# Fitting a minibinder to the helical face of a DUF3135 protein

A surface that mixes oily and charged side chains poses a double problem: a binder has to cover the hydrophobic parts without stranding the charges away from water. The site on this target, a DUF3135 domain-containing protein from Motiliproteus, was such a surface, with leucines and valines lying among arginines and acidic residues.

Target sequence: MDISQKMSPRQQATLSTLIRRFNQERLPRIQAMQVRVHQGELLGEIELQYLERVIRDLRRNQAKALGNPRFEALLSKVVALYVDVTDKALENERAFRQR

Starting minibinder, 94 residues: MSKEEEIIKLQEEIIEEAEKKDLEKAKEKLEELNKLAKENPNYKKEDIDKIEELASKIFTLLKEVFKDDKDAEDIISQAGHLKRRFDALALLAN

Structure prediction before any mutation:
Amino acid sequence: MDISQKMSPRQQATLSTLIRRFNQERLPRIQAMQVRVHQGELLGEIELQYLERVIRDLRRNQAKALGNPRFEALLSKVVALYVDVTDKALENERAFRQR
Amino acid sequence: MSKEEEIIKLQEEIIEEAEKKDLEKAKEKLEELNKLAKENPNYKKEDIDKIEELASKIFTLLKEVFKDDKDAEDIISQAGHLKRRFDALALLAN
Repeated sequence: MDISQKMSPRQQATLSTLIRRFNQERLPRIQAMQVRVHQGELLGEIELQYLERVIRDLRRNQAKALGNPRFEALLSKVVALYVDVTDKALENERAFRQR
Repeated sequence: MSKEEEIIKLQEEIIEEAEKKDLEKAKEKLEELNKLAKENPNYKKEDIDKIEELASKIFTLLKEVFKDDKDAEDIISQAGHLKRRFDALALLAN
């Protein structure tokens, strides 16, 4: 496994904690949004602000992760989920407004 | 023309139409952008940086120009979703 950036033990521990917290706290909330939009729900301003905050946090952490494979795997999973949620939310809004 | 170049060109056209306060043409071009963006899930780094910049500008501009126009609520929301989509995809760009 390639840990290409030669992170210190302290940096690795911090990144591991960040990934664990993301998986435990943020990922389930986004997955719940996914379920709701696929049921036809719209996203409100609170959900949209949360999604924006998630991306800002991931971008900041990406700069710190230095290409770490575990973090890159998290990014791929979260971006796929994020895009699905926003694409479906957009579809729902278009359908709602065309009634 | 590449998909990224088509996206950027559409974004510039949307900005022009919004500056002219032409809501209907801005809506038409934003709908075209939605379709094109869904067809292209992968972006080159330099292209996605520009696309993000323009998406943020579009979202801000539509909110400013059409802030009290109920007919514009849909395209403002669409622009926001597209901006968020591009921001997320930028995390994966090569």

The binder's fourth helix made most of the contacts, running from target Arg97 and Leu90 to a hydrophobic patch around target Ile55, Leu75 and Val79. Helices 2 and 3 added salt bridges at the sides.

A script chose the substitutions, and each step was compared with the reference, meaning the best design up to that point. Every structure here, like every gain, loss and tie, was computed rather than measured.

## A loop and the middle of helix 4

Step 1, P41G, left predicted binding about the same and was not kept. Neither proline nor the more flexible glycine made steady contact from this binder loop. Packing appeared elsewhere, against target Ala89 and Leu90, but brought no net benefit.

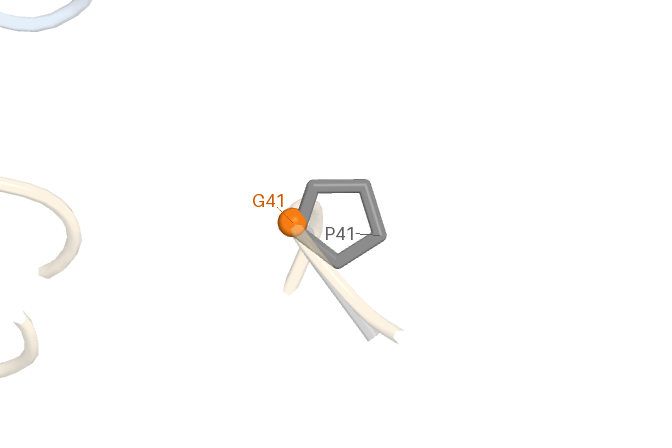
P41G, with the old side chain in gray and the new in orange; target residues, blue in close-ups, are too distant to be drawn here. These views use one predicted model apiece and draw its polar contacts as dashes; the text follows the consensus of the predictions, so the two can differ.

In step 2, Q78M was predicted to bind more tightly and became the reference. Binder Gln78, on helix 4, had rested against target Leu90. Methionine kept that contact and also reached target Arg94, while binder His81 gained contacts with target Thr86 and Ala89. A flexible, nonpolar side chain probably suited the leucine and the arginine's hydrocarbon stem better than an amide did.

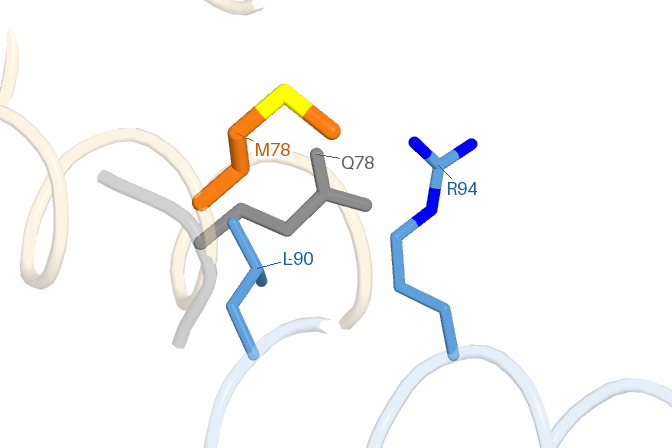
Q78M beside target Leu90 and Arg94.

H81G, in step 3, was computed to be neutral. Binder His81 had packed against target Ala89 and Leu90 and formed hydrogen bonds to target Glu93 and the Thr86 backbone. Glycine gave up all of these. Their net value may have been small, since polar groups must shed water to pair up. The reference retained histidine.

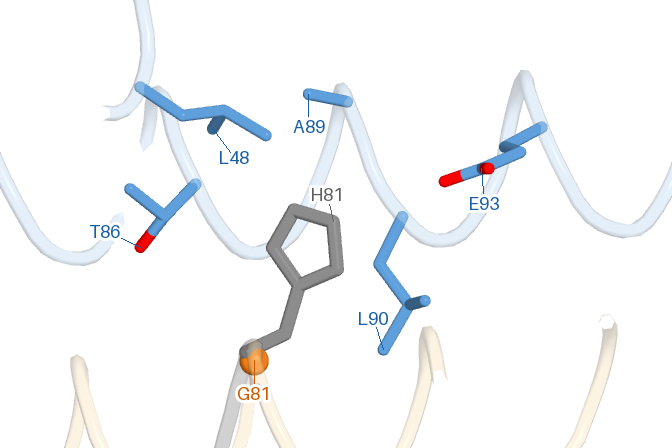
H81G with target Thr86, Ala89, Leu90 and Glu93.

## The hydrophobic patch and the charged rim

Step 4, E31I+L91I, produced a poorer predicted binder. On helix 2, binder Glu31 lost its salt bridge to target Arg94, which isoleucine only grazed. Near the end of helix 4, binder Leu91 had nestled among target Ile55, Leu58, Arg59, Leu75 and Val79. Isoleucine, which branches closer to the backbone, no longer reached Leu58. Either loss could have been responsible, and both substitutions were dropped.

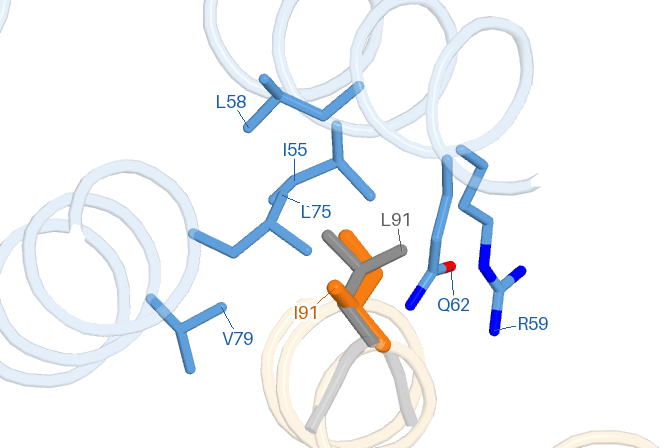
L91I among target Ile55, Leu58, Arg59, Gln62, Leu75 and Val79.

With K38D in step 5, predicted binding was essentially unchanged, and the reference stood. Binder Lys38, on helix 2, had only brushed target Asp87. Aspartate put a like charge near that residue, but water around this peripheral position may have softened the repulsion.

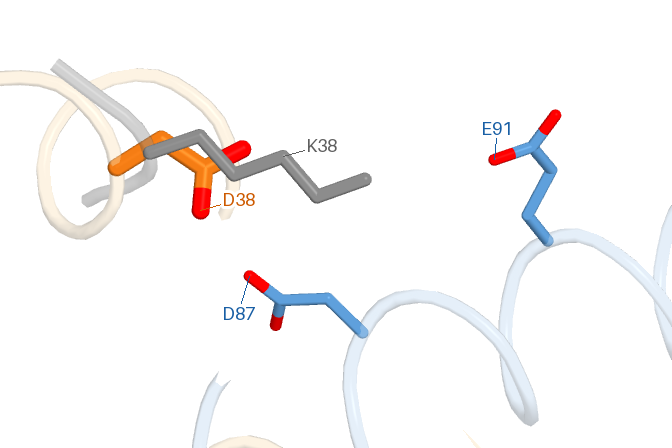
K38D near target Asp87 and Glu91.

Step 6, G80A+L89Y, was computed to be favorable, and both helix 4 substitutions joined the reference. Binder position 80 had no steady target contact before or after, and Tyr89 touched target Val83 more lightly than leucine had. Nearby, binder Asp74 gained packing against target Arg94, and His81 traded its hydrogen bond to target Glu93 for one to target Asp87.

These contacts offered no clear explanation. Alanine favors a helix more than glycine does and may have steadied the binding helix, but neither substitution was tested alone.

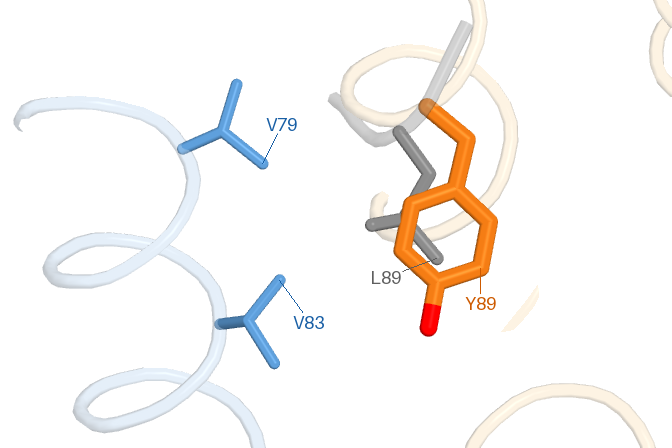
L89Y beside target Val79 and Val83.

In step 7, K45R+D74E made no appreciable difference to predicted binding and was set aside. On helix 3, binder Lys45 had sat near the like charge of target Arg59, whereas arginine just reached target Gln62. On helix 4, binder Asp74 had formed salt bridges with target Arg94 and Arg97; glutamate kept the former and merely packed against the latter residue. Both substitutions preserved charge, which may explain the tie.

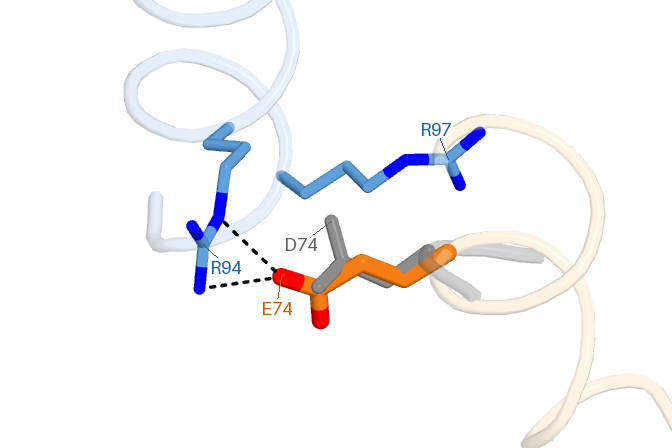
D74E with target Arg94 and Arg97.

Step 8, K38S+E73D, was predicted to bind about as well as the reference and was not adopted. Serine removed the binder's glancing contact with target Asp87. Shortening binder Glu73, on helix 4, cost its salt bridge to target Arg97. That pair may have been worth little, or new packing by binder Arg85 and Tyr89 around target Val83 may have compensated.

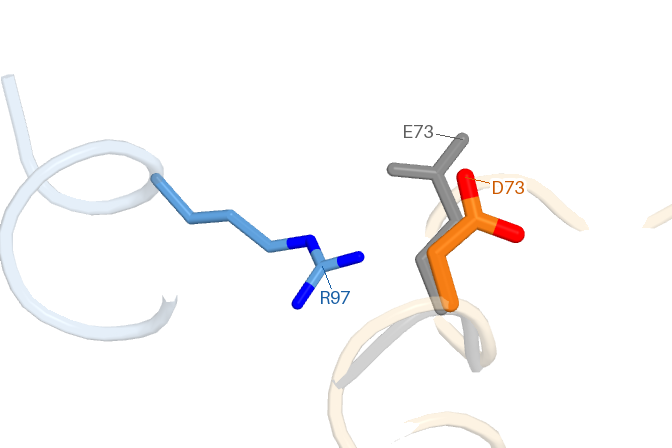
E73D next to target Arg97.

## The end of helix 4 and its neighbors

E31A+L92Y, in step 9, was predicted to bind far more weakly and was discarded. Alanine erased the salt bridge from binder Glu31 to target Arg94. Binder Tyr92 still lay against target Val79, as leucine had, but binder Ala88 lost its contact with that valine. The larger ring may have kept the helix from settling closely, although its effect could not be separated from that of the missing charge.

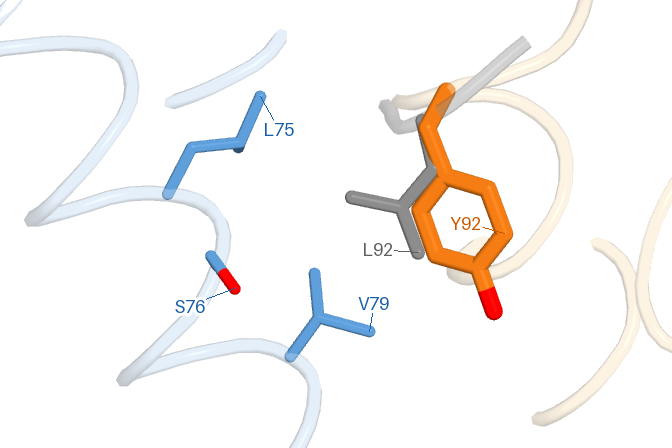
L92Y with target Leu75, Ser76 and Val79.

Step 10, E52M+L91F, gave a much poorer predicted binder, so neither change was kept. Methionine removed the salt bridge between binder Glu52, on helix 3, and target Arg59. Binder Phe91 sat against target Arg56 and Arg59, away from the hydrophobic cluster that leucine had occupied, and its backbone hydrogen bond moved from target Gln62 to Arg59. The shift suggested that the ring was hard to accommodate.

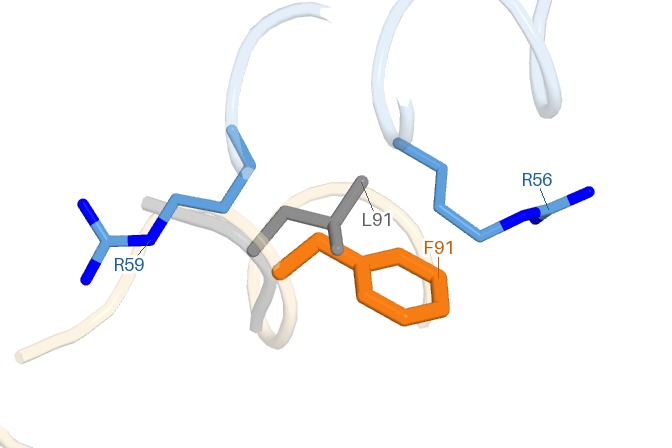
L91F with target Arg56 and Arg59, the old binder superimposed on the new pose.

In step 11, R84Y was computed to be strongly unfavorable and was rejected. Binder Arg84 had packed against target Leu48, Glu52 and Tyr82, forming a salt bridge with the glutamate. Tyrosine preserved the packing partners and a backbone hydrogen bond to target Tyr82, but could not supply the charge. The lost ion pair was a likely cause, perhaps along with the poorer fit of a rigid ring.

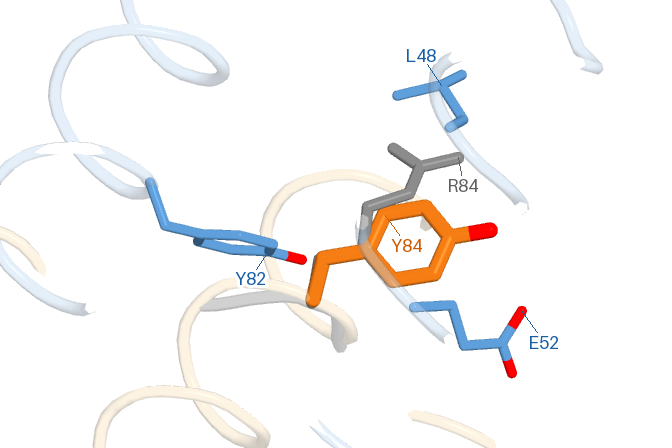
R84Y among target Leu48, Glu52 and Tyr82.

Step 12, L91F+L92Y, was predicted to bind much more weakly, and the reference kept both leucines. This time binder Phe91 remained in the hydrophobic cluster, but its backbone hydrogen bond to target Gln62 disappeared. Binder Tyr92 met target Val79 while Ala88 again lost it. The aromatic pair probably crowded the patch, showing that touching the same residues need not mean fitting them equally well.

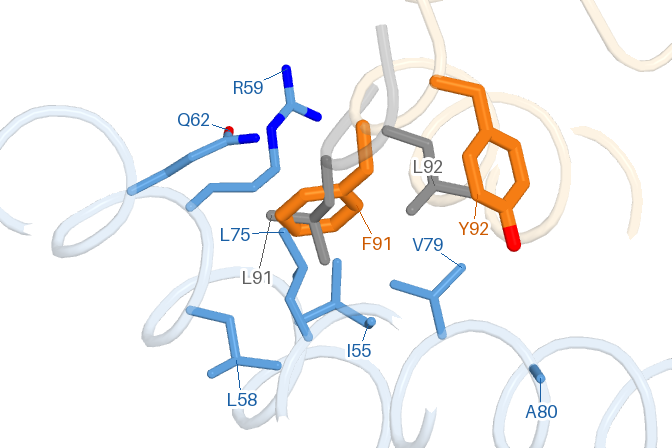
L91F+L92Y with target Ile55, Leu58, Arg59, Gln62, Leu75 and Val79.

L91M+L92K, in step 13, was computed to be unfavorable and went no further. Binder Met91 retained most of leucine's contacts but missed target Val79. Lys92 did touch that valine, bringing a charge close to a nonpolar surface. Binder Ala88 also lost target Val79, and Arg84 lost its backbone hydrogen bond to target Tyr82. Looser packing, the cost of partly burying lysine, or both could have contributed.

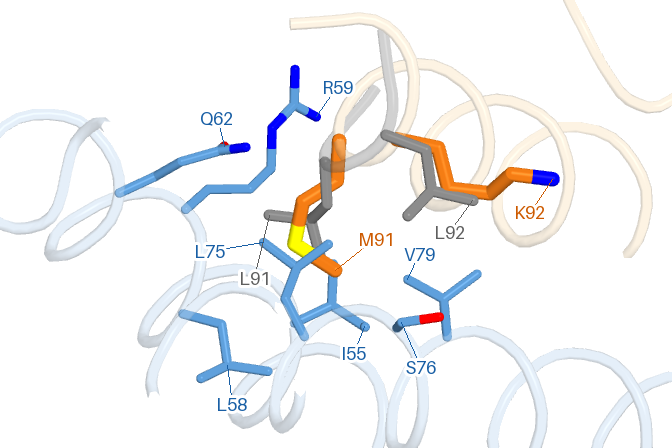
L91M+L92K with target Ile55, Leu58, Arg59, Gln62, Leu75 and Val79.

## Around target Arg59 and the center of the site

Step 14, E52N, had little effect on predicted binding, and glutamate stayed. Asparagine made only faint contact with target Arg59, where binder Glu52 had formed a salt bridge. That bridge therefore seemed dispensable, which pointed to L91F as the likelier problem in step 10, without proving it.

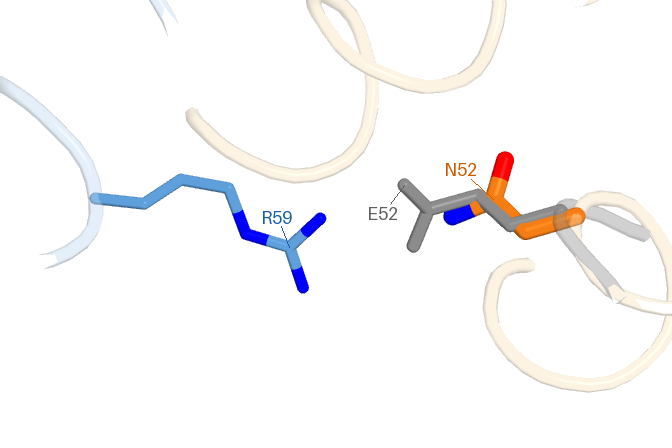
Binder substitution E52N beside target Arg59.

In step 15, H81R made a far poorer predicted binder and was dropped. In this reference, binder His81 lay against target Thr86, Asp87 and Leu90, with hydrogen bonds to the threonine's backbone and to the aspartate. Arginine kept only the Leu90 contact. Because glycine had been tolerated here, albeit in an earlier reference, lost contacts alone were an unlikely explanation. More plausibly, a long, charged side chain was costly to house without a partner.

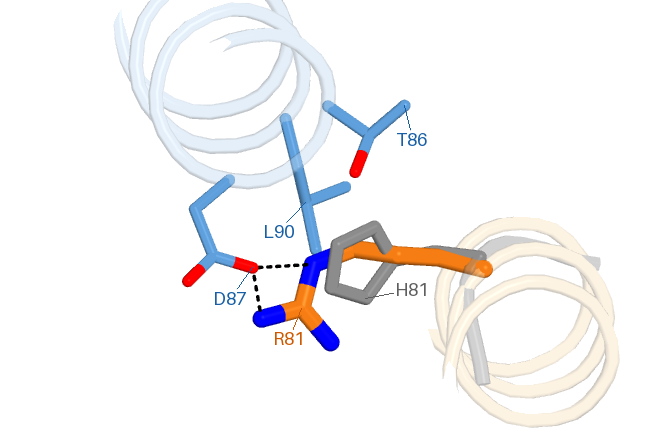
H81R with target Thr86, Asp87 and Leu90.

A90I, in step 16, was computed to be roughly neutral and was not carried forward. Binder Ala90, on helix 4, had skimmed target Arg59 and Gln62. Isoleucine packed against the arginine, and binder Ala88 reached target Ile55, but the salt bridge from binder Glu52 to target Arg59 was lost. The changes may have been individually small or may have cancelled.

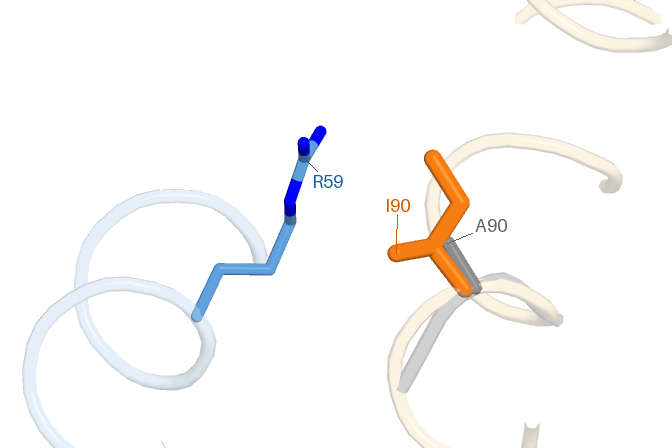
A90I next to target Arg59.

Step 17, D87Y, gave a comparable predicted binder, leaving the reference in place. Binder Asp87, on helix 4, had hardly touched target Ile55 and Arg59, whereas tyrosine spread across target Glu52, Ile55, Arg56 and Arg59. Meanwhile, binder Arg84 lost its packing and salt bridge with target Glu52. The ring's new contacts may have paid for that loss; alternatively, the bridge was only part of what made arginine valuable in step 11.

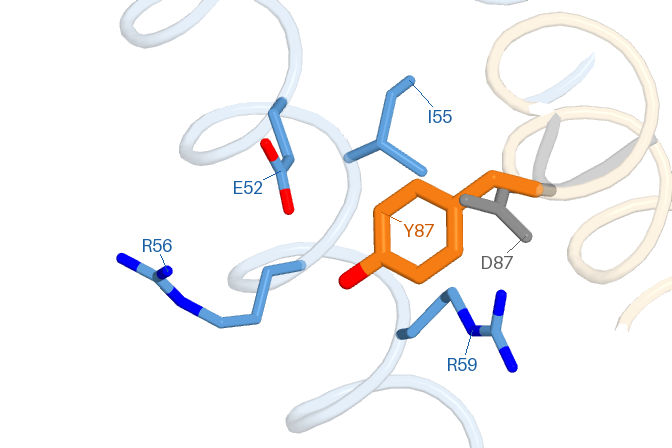
Binder substitution D87Y with target Glu52, Ile55, Arg56 and Arg59.

## The interface as a whole

The best design was the one from step 6, carrying Q78M+G80A+L89Y. It was predicted to bind far more tightly than the starting design, and its interface was modelled with confidence.

Final sequence: MSKEEEIIKLQEEIIEEAEKKDLEKAKEKLEELNKLAKENPNYKKEDIDKIEELASKIFTLLKEVFKDDKDAEDIISMAAHLKRRFDAYALLAN

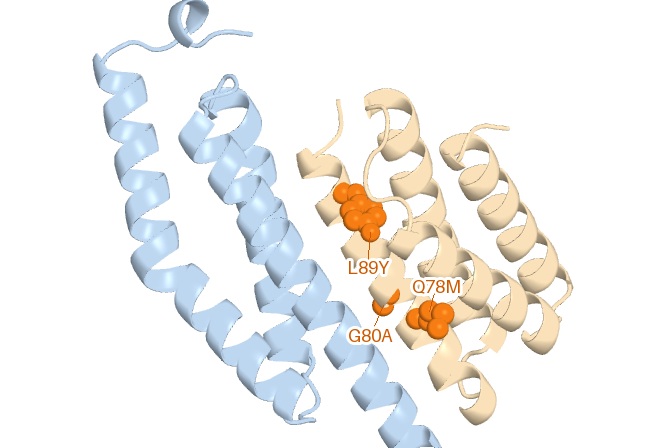
The final complex, with the target in pale blue, the binder in pale orange and the side chains of Q78M+G80A+L89Y as orange spheres.

The predictions favored an interface carried by helix 4. At its end, binder Leu91 and Leu92 supplied aliphatic side chains for the patch around target Val79, with Ala88 close alongside. In the middle, they favored arginine over tyrosine at binder position 84, facing target Glu52 and Tyr82, and histidine or glycine over arginine at 81. Farther along, nonpolar Met78 suited target Leu90 and Arg94. Binder Ala80 and Tyr89 were supported only as a pair.

At the rim, binder positions 38, 45, 52, 73 and 74 tolerated the changes tried. An acid at binder position 31, opposite target Arg94, looked worth keeping, although it was never changed alone, and neither were Leu91 and Leu92. The designs to avoid, by these predictions, were those that put arginine at 81 or tyrosine at 84, or that exchanged those leucines for aromatic, charged or differently shaped side chains.